# A nanobody against an actinomycete alpha/beta hydrolase

The starting design is a nanobody that lays all three CDR loops across the strands and neighboring loops of its target, an alpha/beta hydrolase from Actinomycetes. Everything said here about binding comes from computed structures, with nothing measured.

Target: MSWDVYIMRVPQDVEEVEDIPGGWEPPSLGMVGEVREVLVEQLPGIVFDNDGRGEYDGPGFRIGIPLPGNDSEEVEMVALFVHGGGDAAGAALAVTEALGARAIETGNGGWLTAETAAEAFNAWQTYRDRVVRGDEVTDTTEST

Starting nanobody: EVQLVESGGGLVQAGGSLRLSCVASGITLGGSMLAWYRQPPGNERDWVATIVLNFNKYADSVKGRFTVSRDNAKNTLYLQMNSLEPEDTATYYCWDYENEIWGQGTLVTVSS

In silico complex, binder last:
């Protein structure tokens, strides 16, 4: 189970995640090569495999980042698959800001912001830990 | 163990329709980033469509003809293929980006 962060160029006047129009296509974040340079800068020590997927080992967390191997391909979305704890939320926020974009996070189903990132990640960690222990989890709020 | 199993392939006439299914086990698809790929005979795998959250993205060659969707209650990813053309002939695979796993594939043959 991962905490997922989906990074896209969504206009700032879209106030809620639910207000994104159906069928909307995000504009490009740039070419794969440009996105990779941002990832290297923000996540020092990230390694990429032969298929272009990035893996980053941070203090107390790990991030998997699927990315096409072809530097000339356009990228409309960057996904971060976050495992662990520590300051993973800070890392996710730094990447989002460096890409000049916004992100949706799967803990609360909302925007990833400097104000909410730590709380959203803590909520996800709490939910994950309850699921791992086998505690009963009653979902009263829909999430995608 | 995470497994993806495709089904629904077969022989269809040009202009026809098919619906492919990808049933997952070992994960809950509701939060997953998933794709359909296809491999035409003698060629490399080509990306077809991606679904994540409420977002769908399609290769230009299938836009308007193919629709990706999921049913969280059945833990199943779907690909609805309409207005099929002979160039759609391929083995179709589902792909899980987080776990980096492929399904076994299901063959679609479109006859002219």

Residues are numbered sequentially along each chain, without an antibody numbering scheme. Target residues are labeled as such, and all others are the nanobody's.

In CDR1, the backbone of G31 hydrogen-bonds to target Y6, while M33 lies against target Y6 and F81. From CDR2, V52 and L53 also meet target Y6, F55 rests on target M8, I20 and W24, and K57 forms a salt bridge with target E76. In CDR3, Y97 and E98 cover target F81, and E100 pairs with target R53.

## The loops around target Y6 and F81

The first step, S32D, scores below the starting design. Serine only grazes target Y6. Aspartate presses against it and makes a backbone hydrogen bond, but G31 loses its own bond to that residue. The new carboxylate also sits near target D4, so repulsion may add to the cost.

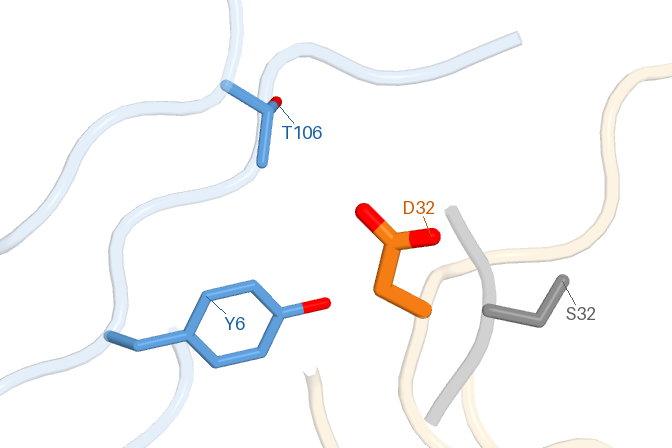
S32D near target Y6 and T106, with the old side chain gray, the new one orange and target residues blue. The close-ups each come from a single predicted structure, whose polar contacts are dashed; the text follows the consensus of the predictions, so the two can differ.

Y97M is strongly disfavored by the calculation, which finds no reliable binding arrangement. Tyrosine lies against target P66 and F81, and its backbone bonds to target R53. Flexible methionine probably cannot replace the flat surface of the ring.

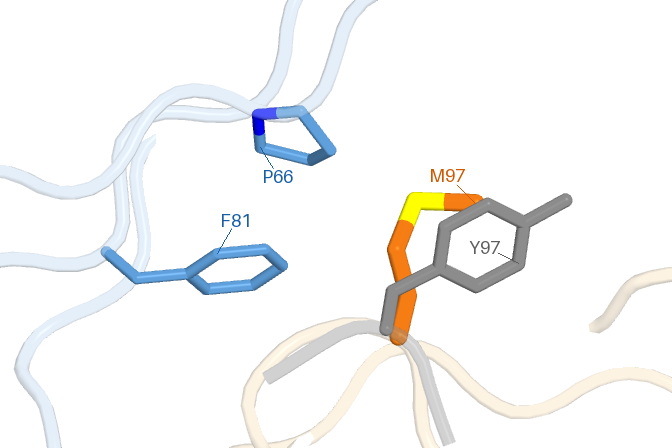
Y97M beside target P66 and F81.

G30S with M33V scores far below the start and leaves the nanobody's placement uncertain. G30 has no lasting target contact, whereas M33 reaches target Y6 and F81. Valine may be too short, though losing a glycine could also strain the loop.

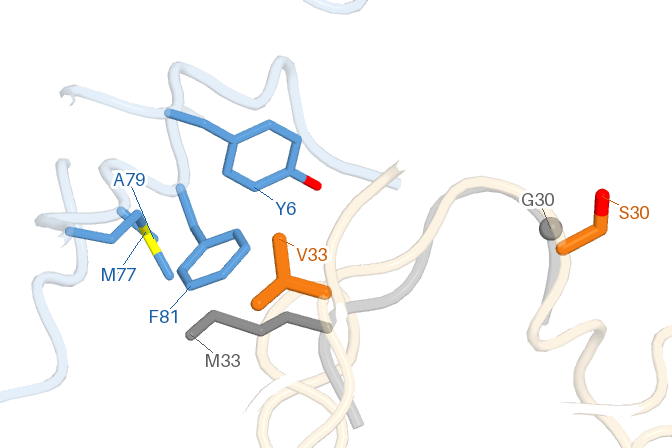
M33V and G30S with target Y6, M77, A79 and F81.

The pair G31V and L53K is much inferior by the score, again without a dependable complex. L53 normally touches target Y6 and I104, a nonpolar setting likely to suit lysine poorly. The effect of valine at 31 cannot be separated out.

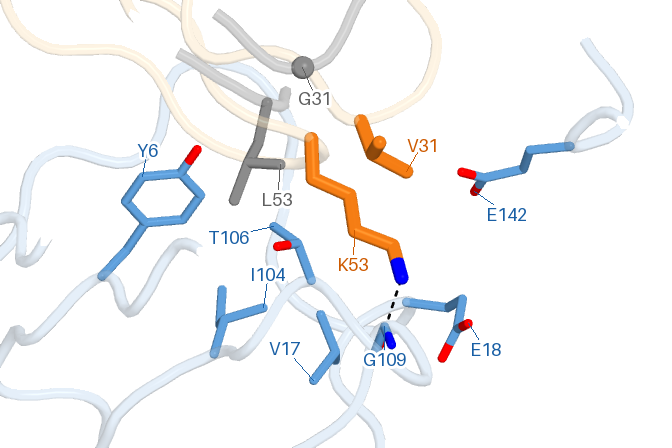
L53K and G31V near target Y6, I104 and T106.

Together, L53F, F55Y, K57D and E98L score far below the start, and no convincing arrangement emerges. K57D puts an acid where lysine paired with target E76, and E98L removes a side chain that can hydrogen-bond to target S2. Either could matter, as could the added bulk at 53 and 55.

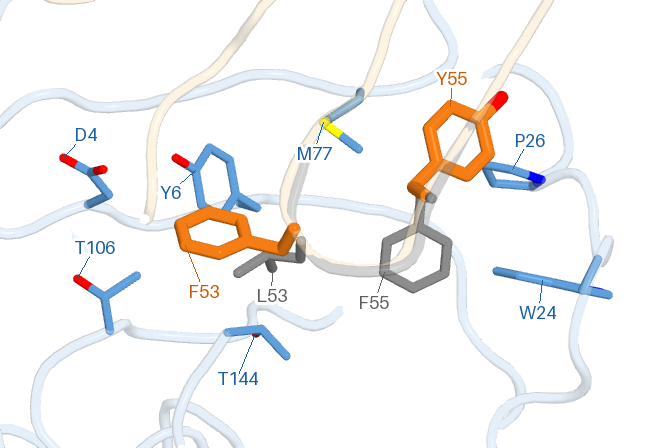
F55Y and L53F, overlaid on the earlier design's pose, with target Y6, W24, P26 and M77.

The calculation also heavily disfavors G31L, S32E, Y97R and E98L combined, and cannot place this variant with confidence. The swaps bring an acid toward target D4 and trade the ring on target P66 and F81 for a charged chain. No single one can be blamed, and the starting design stands.

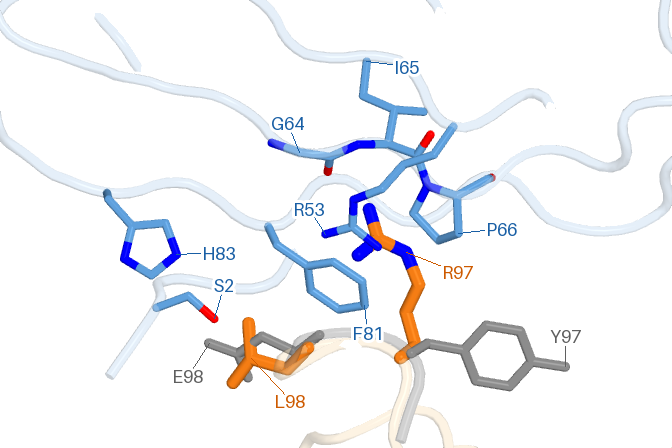
E98L and Y97R, overlaid on the earlier design's pose, with target S2, R53, P66 and F81.

## CDR2 and the charged patch at target D49 and R53

V52A scores about level with the start and is not kept. Alanine still touches target Y6 and M77, suggesting that valine's extra methyl groups add little.

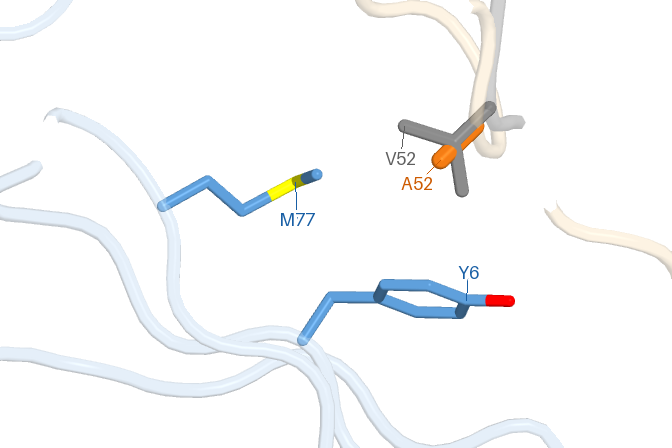
V52A beside target Y6 and M77.

G31T, V52A, N54V and E100R together score above the start, and this variant becomes the best design so far. T31 retains the backbone bond to target Y6 and adds contact with target T106. V54 reaches target I20, where asparagine had no steady partner, while A52 lets go of target M77.

E100 had paired with target R53 but lay near the acidic target D49 and E55. Arginine instead forms a salt bridge with target D49 and still lies along target R53, despite their like charges. The gain belongs to the swaps as a group.

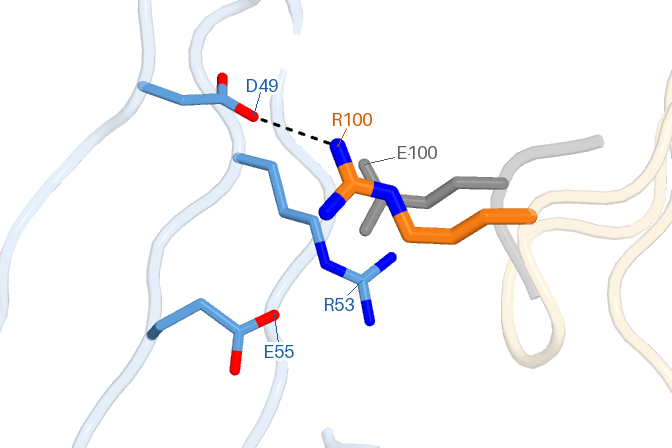
E100R among target D49, R53 and E55.

R100V is far inferior by the score. Valine gives up the salt bridge to target D49 and hardly reaches target R53. Farther away, T31 leaves target T106, and A52 shifts from target Y6 to M77. A long, charged side chain at 100 seems to steady the whole interface.

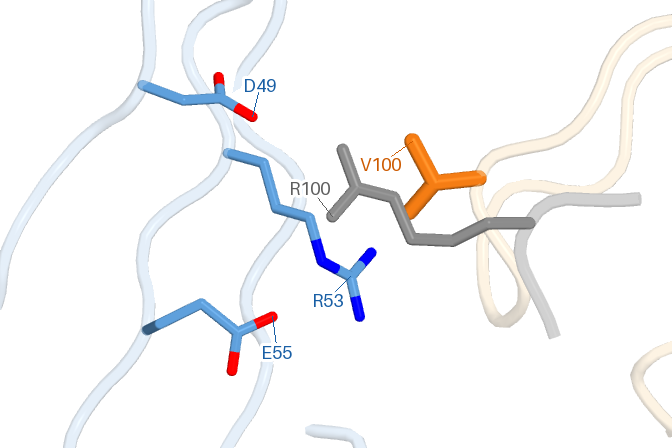
R100V with target D49, R53 and E55.

F55Y, now on its own, is favored by the calculation and is carried forward. The ring, which by this stage lies against target M8, P26, E76 and M77, keeps those contacts. The added hydroxyl hydrogen-bonds to target E76, the likely source of the gain. This swap's earlier appearance in a poorly scoring group says little about its own merit.

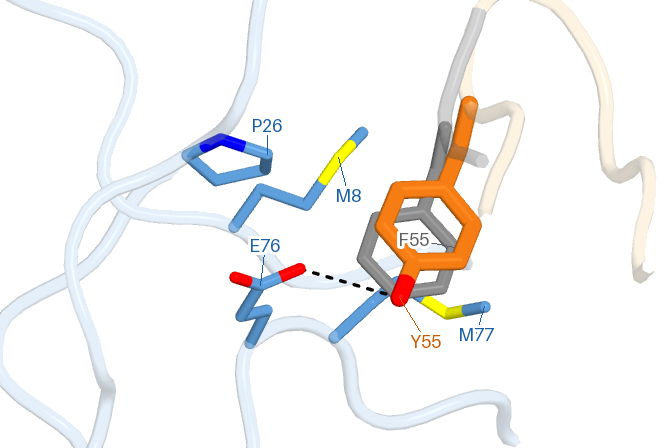
F55Y against target M8, P26, E76 and M77.

Y55E with R100K scores far below the best design so far, and the nanobody docks differently. E55 makes only a backbone bond to target G107, while K100 turns up at target P26 and E76, away from target D49. Replacing a ring with an acid beside target E76 is a plausible cause, but lysine is not tested alone.

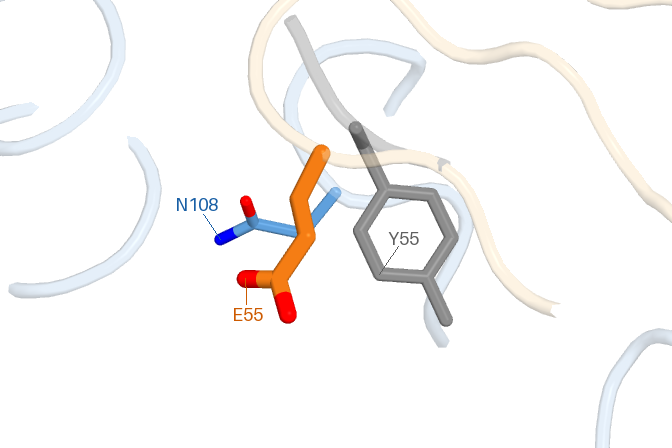
Y55E near target N108, with the old binder overlaid on the new pose.

## Along the target's strands and flanking loops

L29V plus S32A is superior by the score, and both swaps are kept. Position 29 has no persistent target contact with either residue, and alanine, like serine, only brushes target D4 and Y6. The contacts do not explain the improvement.

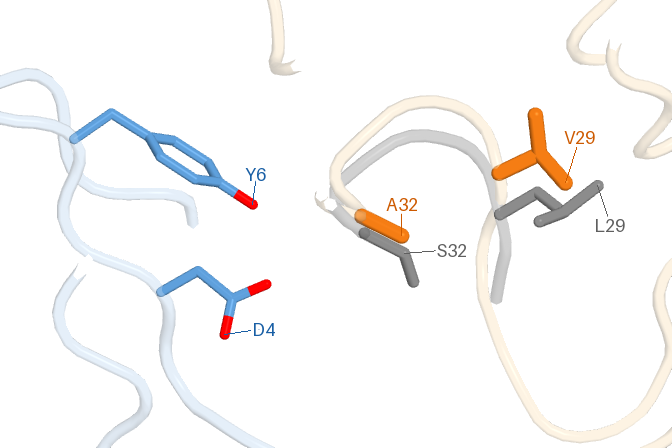
S32A and L29V with target D4 and Y6.

Y97F scores below the best design so far. The nanobody moves, and the ring lands on target Y6 and V17 instead of target P66 and F81. Tyrosine's bond to target R53 uses its backbone, so why the hydroxyl matters is unclear.

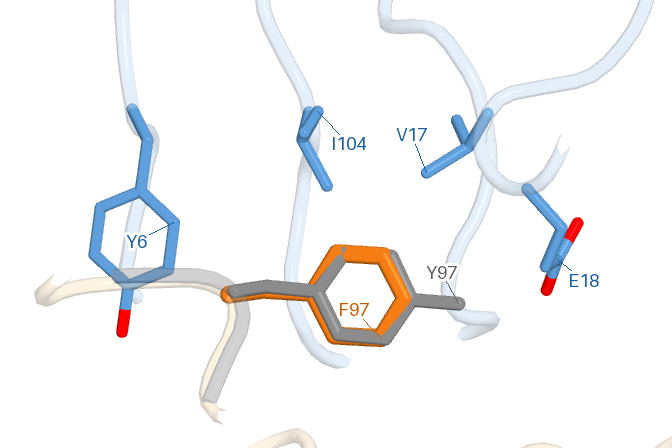
Y97F near target Y6, V17, E18 and I104, with the old binder overlaid on the new pose.

The calculation disfavors T31G with E98D. Glycine keeps the backbone bond to target Y6 but loses target T106. Aspartate preserves glutamate's hydrogen bonds to target S2, H83 and R53, yet no longer fits snugly against target S2. Both swaps shorten a side chain, and either loss of contact could account for the drop.

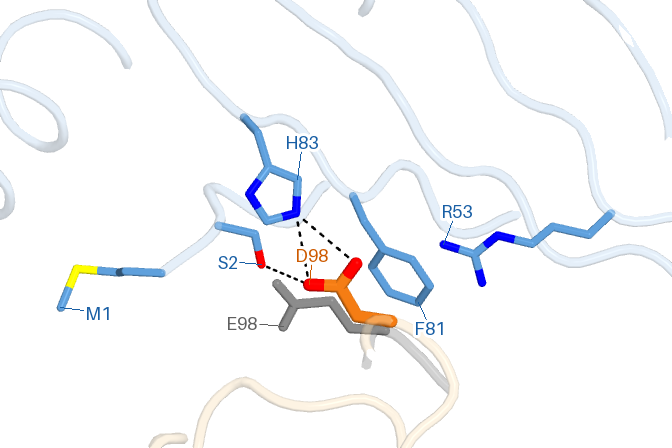
E98D with target S2, R53, F81 and H83.

N56S with K57R leaves the score essentially unchanged and is not adopted. Position 56 stays clear of the target, and arginine reproduces lysine's salt bridge to target E76. Either positive side chain appears adequate.

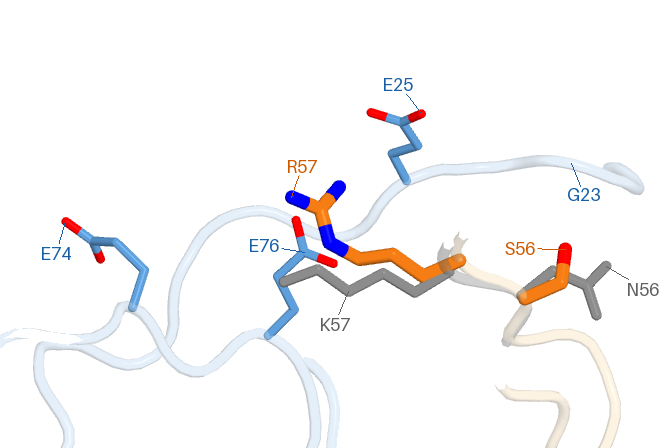
K57R and N56S near target E25, E74 and E76.

T28D, T31I, A52V and V54I in combination are inferior by the score. D28 finds no steady partner, I31 and I54 repeat their predecessors' contacts, and V52 regains target M77. The added bulk reaches little new surface, and the contacts offer no clear reason for the decline.

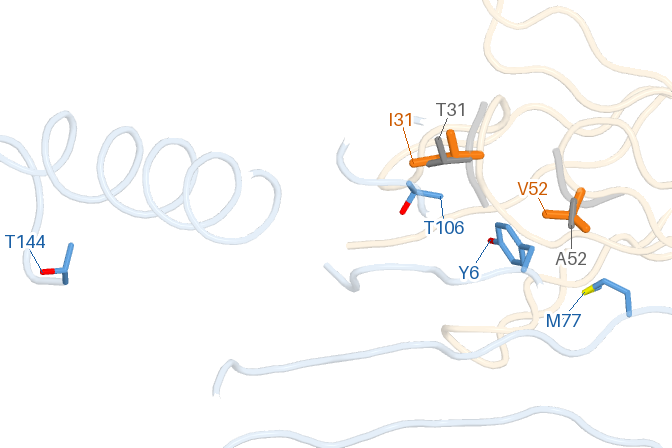
T31I and A52V with target Y6, M77 and T106.

## The interface as a whole

The best design overall carries L29V, G31T, S32A, V52A, N54V, F55Y and E100R. It scores far above the start, and its interface is predicted with confidence.

Final nanobody: EVQLVESGGGLVQAGGSLRLSCVASGITVGTAMLAWYRQPPGNERDWVATIALVYNKYADSVKGRFTVSRDNAKNTLYLQMNSLEPEDTATYYCWDYENRIWGQGTLVTVSS

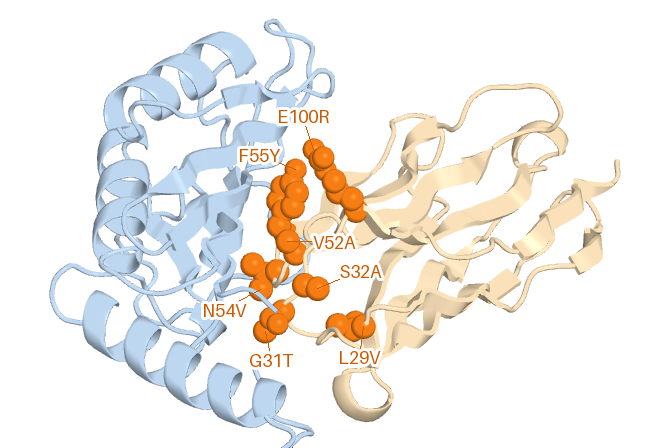
The final complex, with the target pale blue, the nanobody pale orange and side chains that differ from the start as orange spheres.

The predictions favor a nonpolar center over target Y6 and F81, supplied by M33, L53 and Y97, with backbone bonds from positions 31 and 33 to target Y6. Small side chains suffice at 32 and 52. T31 and V54 extend the contact to target T106 and I20, though each arrives only as part of a group.

At the rim, the calculations favor tyrosine at 55 and a positive side chain at 57 for target E76, and arginine at 100 for target D49. Glutamate at 98 supplies hydrogen bonds to target S2 and H83. The predictions weigh against an acid at 32, near target D4, a short nonpolar residue at 100, and every replacement tried for Y97. Shortening M33 or putting a charge at 53 or 55 also looks unfavorable, although that evidence comes only from combined swaps.